How do you grip the edge of a β-strand? Its backbone needs hydrogen-bond partners, while the side chains around it may be greasy, polar or charged. That was the problem posed by this DUF910 family protein from Thermoactinomycetaceae, where a short strand bearing isoleucines and a tyrosine lay beside charged helical residues. None of these binders was made or assayed, and all structures and outcomes are computed.

Target sequence: MESSIRTMTDVRALLKRFGTIIYTGDELGDLDLMEEELAELHRWGIIETAEYIAACMVIRRRRMELDN

Starting minibinder, 92 residues: DGNMEVELEPKPNATLDVIIKSKDPALVRRLVLRILDRVLEFAEANPGLGAIAKAFPDEDGNMVVRIVAFTDKDQELFKEQVEEAVEEFKAQ

A model of the two together, with the target as the first chain:
């Protein structure tokens, strides 16, 4: 339905909706943990593939921004 | 709240378990989201603080929000925040 995951705020909202907060002050580390949790949610069928792919693309973009 | 009991259980390694005992699943979900919001808001507002929180059912069917902070002192700060959020939730 709502598959418009476009920002890190949207990614955090998705994780919170399924009961997870990750905010440790190490943003690159947080992104790794977020991807791991999203993969778990997807593996168990809790989030749809479209949501998973969209969230991962946002995380990838943010990681690239931080590496520069 | 006559049908909801909340227990805050400090644990080793900067961990806090918030145990929510209720037969009303919608009420439980609303409180879980309120607690998670408070944890995020507090971590965002206080540079140097951080947490990972996860909500999950325990073996007895209660809902647990497990919050892991950096230090035991930080866990105490998150505990105070969660206590306040629970009190506010119950007052409404």
């Amino acid at each position: 339905m709502e598959s418009s995951i476009r920002t890190m705020t949207d990614v955090r909202a998705l994780l919170k909706r399924f009961g997870t907060i990750i905010y440790t002050g190490d943003e690159l580390g947080d992104l790794d943990l977020m991807e791991e949790e999203l993969a778990e949610l997807h593996r168990w069928g809790i989030i749809e593939t479209a949501e998973y792919i969209a969230a991962c693309m946002v995380i990838r973009r943010r990681r690239m921004e931080l590496d520069n | 709240d006559g049908n909801m009991e909340v227990e805050l259980e400090p644990k080793p390694n900067a961990t806090l378990d918030v145990i929510i005992k209720s037969k009303d699943p919608a009420l439980v979900r609303r409180l879980v989201l309120r607690i998670l919001d408070r944890v995020l808001e507090f971590a965002e507002a206080n540079p140097g603080l951080g947490a990972i929180a996860k909500a999950f059912p325990d073996e007895d069917g209660n809902m647990v929000v497990r919050i892991v902070a950096f230090t035991d002192k930080d866990q105490e700060l998150f505990k105070e925040q969660v206590e306040e959020a629970v009190e506010e939730f119950k007052a409404q």

In the starting model, Ala51, Ala53 and Ala55 on the binder's third strand formed backbone hydrogen bonds with target Tyr23, Ile21 and Gly19, respectively. The binder's first helix lay alongside, reaching from target Lys16 and Arg17 to Tyr23. Each trial mutated the parent sequence, meaning the best design up to that point.

## Trial 1: Positions 13, 40 and 43

The combination p.Asn13Gly + p.Leu40Asp + p.Ala43Leu was predicted to improve binding and became the parent sequence. On the binder's helix, Leu40 had rested against target Ile21 and Tyr23. Asp40 instead made a salt bridge to Lys16 and a hydrogen bond to Tyr23, both natural partners for a carboxylate. Leu43 kept alanine's contact with Tyr23 while offering more nonpolar surface, and loop residue 13 made no lasting contact. The new polar bonds plausibly helped, though no mutation was tested alone.

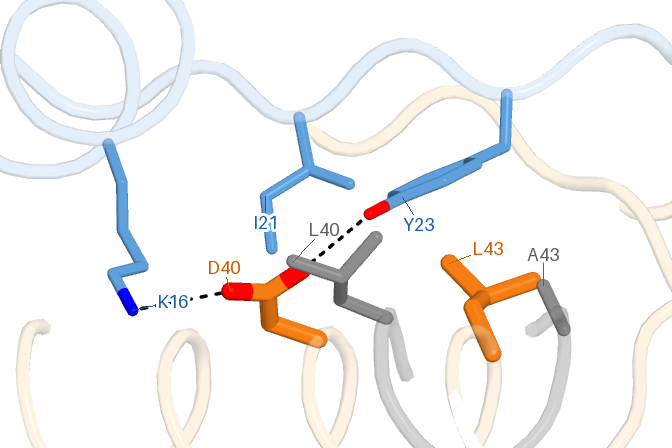
Mutations p.Leu40Asp + p.Ala43Leu beside target Lys16, Ile21 and Tyr23, with old side chains gray, new ones orange and target residues blue. In every panel, a dashed line is a polar contact in that particular model; the description keeps to bonds found in a majority of the models.

## Trial 2: Positions 36 and 70

With p.Leu36Ala + p.Phe70Glu, the design came out far behind in the prediction. Helical Leu36 had spanned target Lys16, Gly19 and Ile21, but alanine no longer reached Gly19. In a binder loop, Glu70 only grazed target Thr24, where phenylalanine had packed. Binder Val39 also lost Ile21, so thinner nonpolar packing was a likely cause.

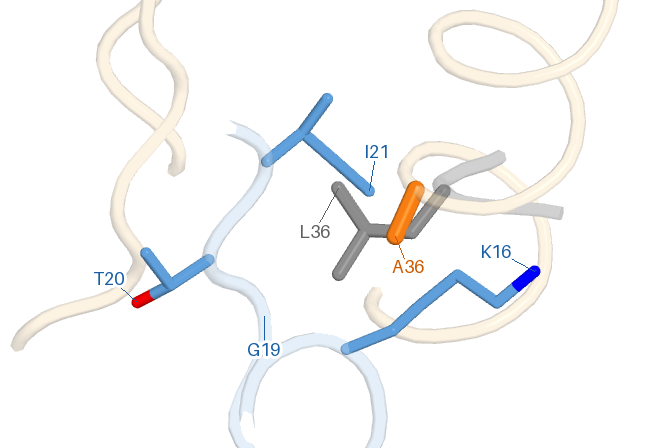
Mutation p.Leu36Ala with target Lys16, Gly19, Thr20 and Ile21.

## Trial 3: Positions 36 and 53

The pair p.Leu36Trp + p.Ala53Trp was predicted to be severely damaging. The binder could not be placed reliably, leaving its new contacts unknown. Both original residues had met target Ile21, one by packing and one through the backbone, and there was probably too little room for two indole rings.

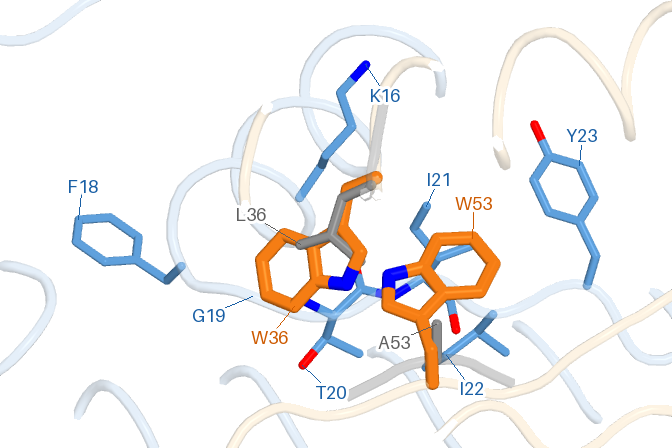
Mutations p.Leu36Trp + p.Ala53Trp laid onto the parent sequence's pose, with target Lys16 and Phe18 through Tyr23.

## Trial 4: Positions 29, 55 and 70

Together, p.Arg29Lys + p.Ala55Tyr + p.Phe70Tyr were expected to hurt badly. Binder Arg29 had hydrogen-bonded to the backbone of target Arg17, Ala55 had paired with Gly19, and Phe70 had leaned on Thr24. Without a trustworthy model of the variant complex, the damage could not be traced to any one of them.

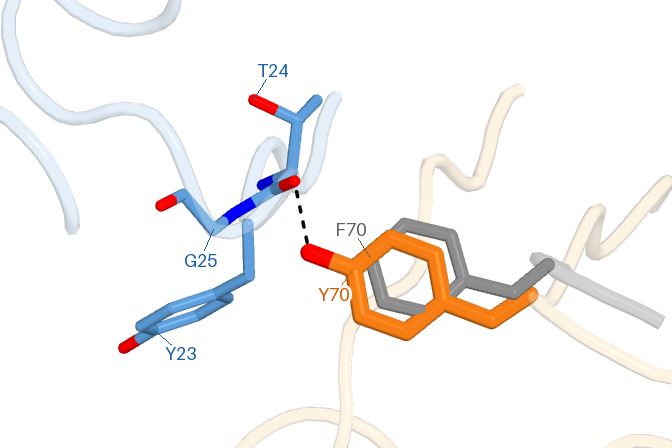
Mutation p.Phe70Tyr near target Tyr23, Thr24 and Gly25.

## Trial 5: Positions 50 and 51

The mutations p.Gly50Ala + p.Ala51Val came out ahead in the prediction and were kept. Gly50, in the loop preceding the binder's pairing strand, had only brushed target Tyr23, whereas Ala50 settled against Thr24. Val51 preserved the backbone bond to Tyr23. The added methyl group and a stiffer loop may have outweighed the packing lost at binder Leu33, Ile52 and Phe70.

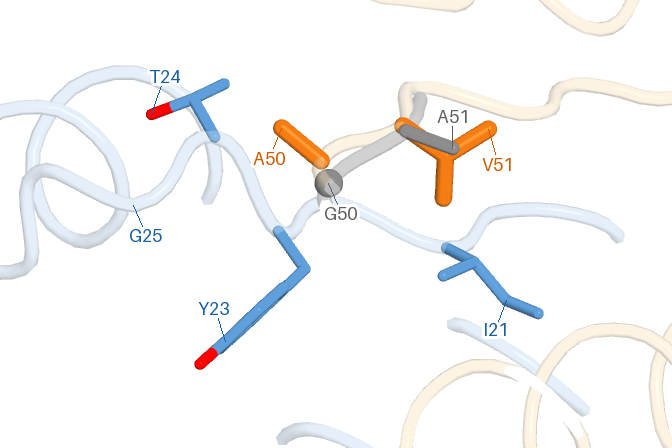
Mutations p.Gly50Ala + p.Ala51Val with target Ile21, Tyr23, Thr24 and Gly25.

## Trial 6: Positions 1 and 62

Next, p.Asp1Ser + p.Asn62Asp was predicted to be advantageous and joined the parent sequence. Neither the binder's first residue nor position 62, on its fourth strand, held a contact with the target before or after, so the contacts did not explain the gain.

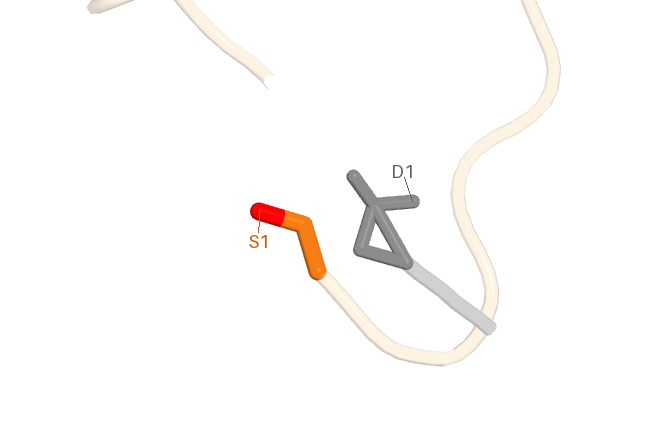
Mutation p.Asp1Ser, with no target residue close enough to draw.

## Trial 7: Positions 37 and 39

Introducing p.Asp37Leu + p.Val39Ala greatly impaired predicted binding, and no dependable arrangement of the complex emerged. On the binder's helix, Asp37 had formed a salt bridge with target Lys16, and Val39 had touched Ile21. Leucine carries no charge and alanine has less reach, so either loss could have mattered.

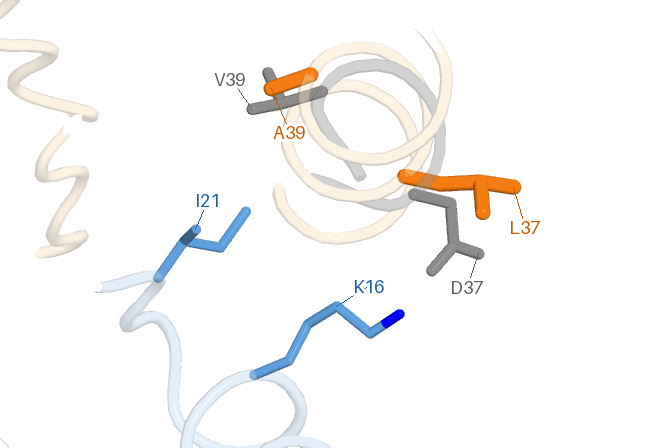
Mutations p.Asp37Leu + p.Val39Ala beside target Lys16 and Ile21.

## Trial 8: Positions 73 and 75

The pair p.Lys73Ala + p.Gln75Arg was predicted to be tolerated, with no real gain, and was not kept. Both positions lay on the binder's second helix, where neither old nor new side chains engaged the target.

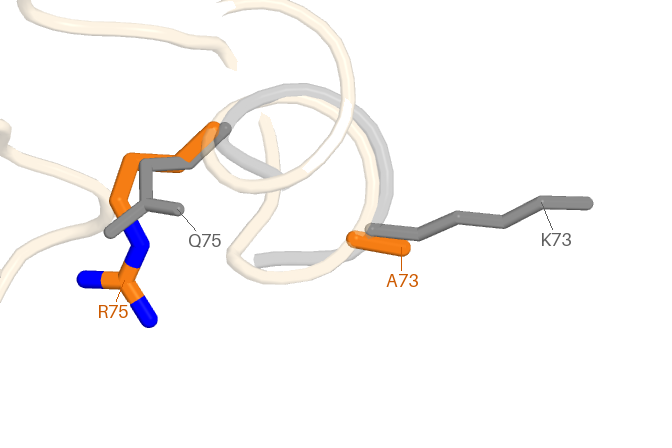
Mutations p.Lys73Ala + p.Gln75Arg, with no target residue in drawing range.

## Trial 9: Positions 4 and 51

With p.Met4Ile + p.Val51Ala, the prediction came out about level, and the parent sequence stood. Loop residue 4 stayed off the interface, and Ala51 retained the backbone bond to target Tyr23. Binder Asp40 and Glu44 gained hydrogen bonds to Tyr23, and Asp40 replaced Val39 against Ile21, but Arg29 lost its bond to target Arg17. These shifts may have cancelled out.

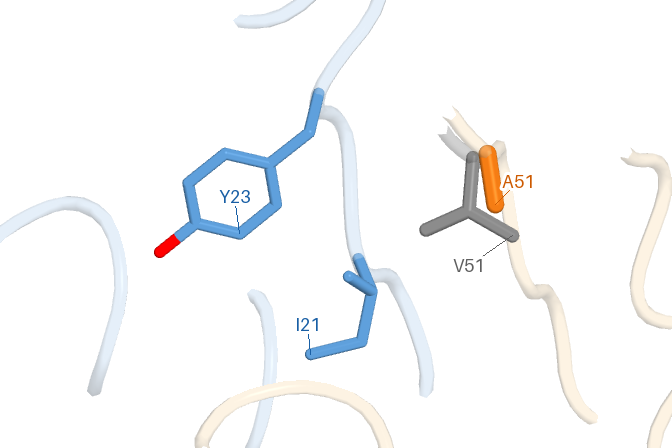
Mutation p.Val51Ala with target Ile21 and Tyr23.

## Trial 10: Positions 31 and 41

The mutations p.Leu31Ala + p.Glu41Asp were expected neither to help nor to hurt, and were left behind. Although both belonged to the binder's interface helix, neither position had a persistent target contact in either version.

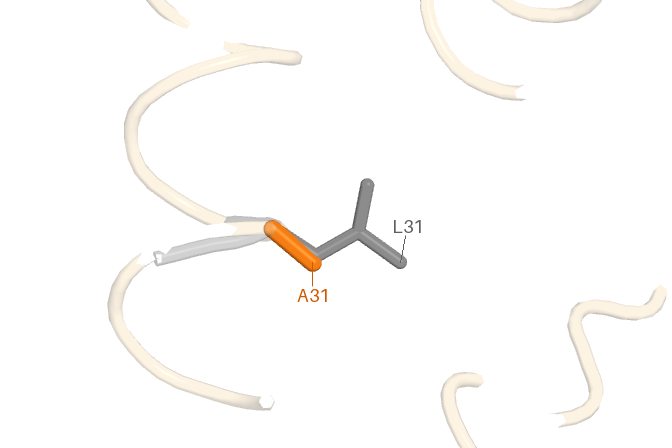
Mutation p.Leu31Ala, with no target residue near enough to show.

## Trial 11: Positions 39 and 53

Combining p.Val39Phe + p.Ala53Val put the design behind in the prediction. Val53 kept its backbone bond to target Ile21 and added packing there, while binder Phe70 regained Thr24. However, Phe39 scarcely reached Ile21, which Val39 had packed against. A poorly fitting ring may have cost more than the new contacts returned.

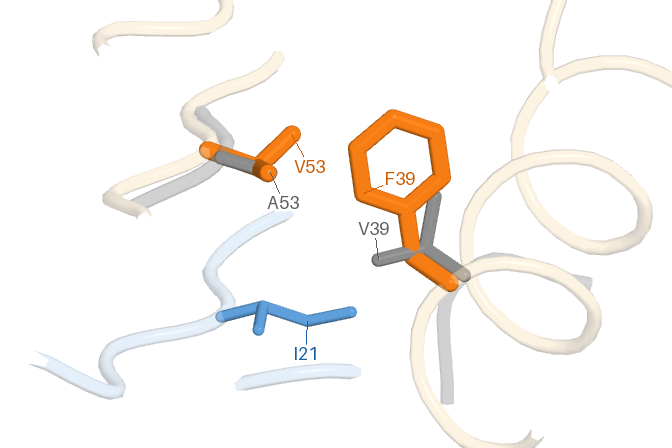
Mutations p.Val39Phe + p.Ala53Val around target Ile21.

## Trial 12: Positions 36 and 39

The pair p.Leu36Phe + p.Val39Tyr was predicted to impair binding sharply. Phe36 touched target Lys16, Gly19 and Ile21 as leucine had, while Tyr39 gave up valine's contact with Ile21. Rigid aromatic rings may have suited this stretch of helix less well than branched aliphatic chains.

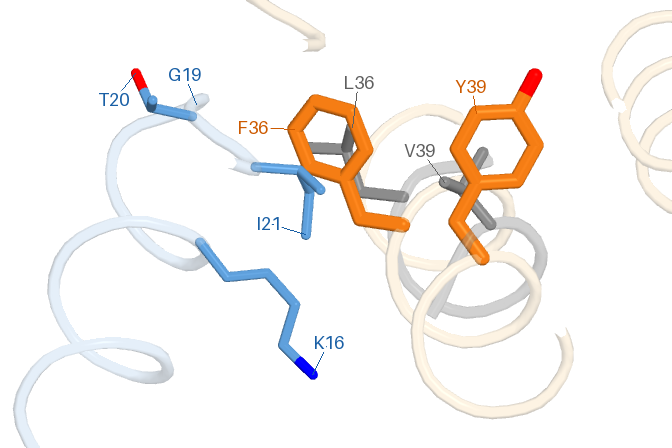
Mutations p.Leu36Phe + p.Val39Tyr with target Lys16, Gly19, Thr20 and Ile21.

## Trial 13: Positions 51 and 54

The variant p.Val51Tyr + p.Lys54Tyr fell far behind in the prediction, and its position on the target was uncertain. Val51 had paired with target Tyr23, and Lys54 had formed a salt bridge with target Glu37. Added bulk on the pairing strand, the missing positive charge, or both could have been responsible.

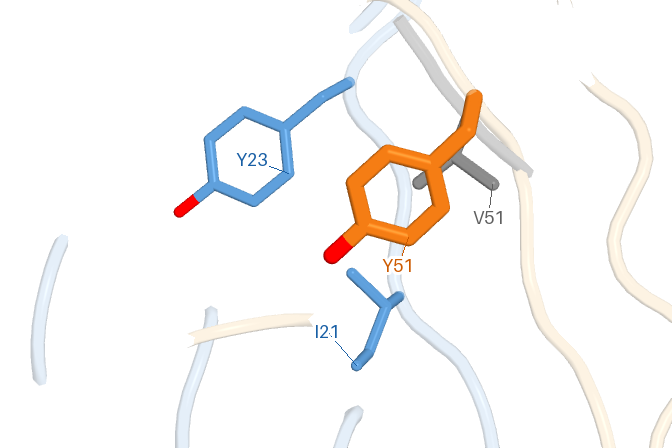
Mutation p.Val51Tyr near target Ile21 and Tyr23.

## Trial 14: Positions 44 and 51

Together, p.Glu44Gln + p.Val51Ala were expected to help, and both were carried forward. Helical Glu44 had no stable contact in the parent sequence, while Gln44 lightly touched target Tyr23. Ala51 held its backbone bond. Binder Asp40 gained a hydrogen bond to Tyr23, and both Asp40 and Ala53 packed against Ile21 as Val39 let go. The same return to alanine had been neutral alongside p.Met4Ile, hinting that glutamine contributed.

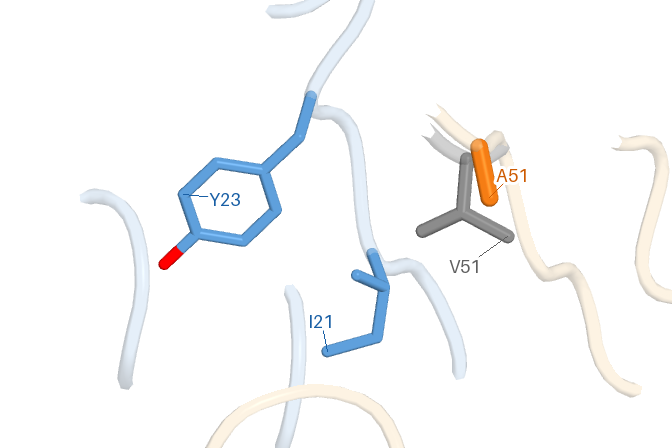
Mutation p.Val51Ala beside target Ile21 and Tyr23.

## Trial 15: Positions 51 and 91

The combination p.Ala51Phe + p.Ala91Leu was predicted to be highly damaging. Phe51 kept the backbone bond and added packing against target Ile21 and Tyr23, while residue 91, on the second helix, remained out of contact. Binder Gln44 and Ala55 gained contacts too, but Asp40 lost its Tyr23 hydrogen bond and Lys16 packing, and Ala53 its Ile21 packing. The ring may have displaced more valuable interactions than it made.

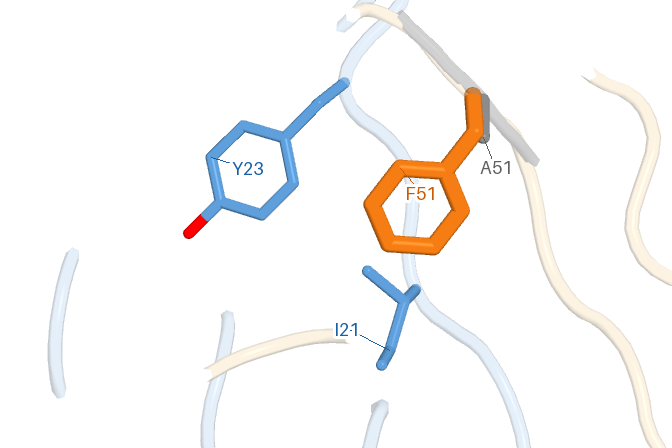
Mutation p.Ala51Phe with target Ile21 and Tyr23.

## Trial 16: Positions 43 and 51

Introducing p.Leu43Met + p.Ala51Trp was expected to hurt greatly. Both original residues had met target Tyr23, Leu43 through its side chain and Ala51 through its backbone. The variant gave no convincing complex, although crowding at position 51 would fit the results with tyrosine and phenylalanine.

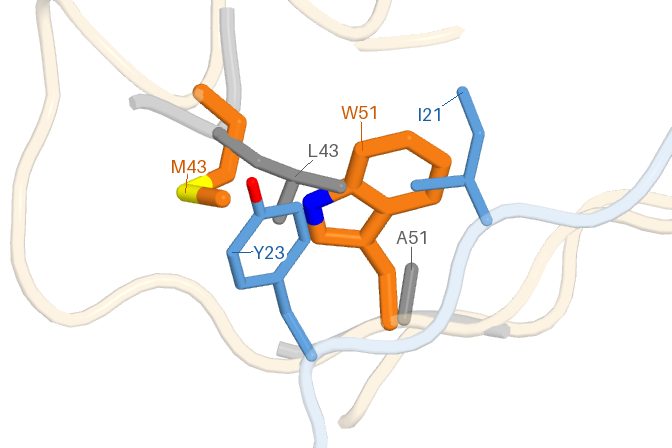
Mutations p.Leu43Met + p.Ala51Trp near target Ile21 and Tyr23.

## What the predictions favor

The best design came from trial 14. It finished far ahead of the start in the prediction, with a confidently modelled interface, and carried p.Asp1Ser + p.Asn13Gly + p.Leu40Asp + p.Ala43Leu + p.Glu44Gln + p.Gly50Ala + p.Asn62Asp.

Final sequence: SGNMEVELEPKPGATLDVIIKSKDPALVRRLVLRILDRVDEFLQANPGLAAIAKAFPDEDGDMVVRIVAFTDKDQELFKEQVEEAVEEFKAQ

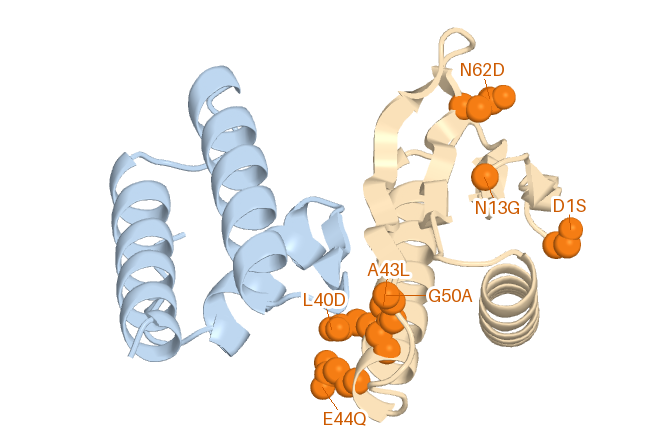
The final complex, with the target pale blue, the binder pale orange and side chains that differ from the start as orange spheres.

The predictions favor a binder that pairs with the target's strand through the backbones of positions 51, 53 and 55, with small side chains there: alanine throughout, or valine at 51. Around them, Ala50 and Ile52 supply nonpolar contact with target Thr24, Ile52 also covers Ile22, and Lys54 offers a positive charge to Glu37.

On the binder's helix, they favor leucines at 33, 36 and 43 against target Arg17, Ile21 and Tyr23, respectively. Aspartates at 37 and 40 meet target Lys16, with Asp40 also bonding to Tyr23, while Arg29 reaches the backbone of Arg17. Mutations always came in groups, so the cautions are inferences: avoid aromatic residues at binder positions 36, 39 and 51, shrinking Leu36, adding bulk along the pairing strand, and removing the charges that face target Lys16 and Glu37.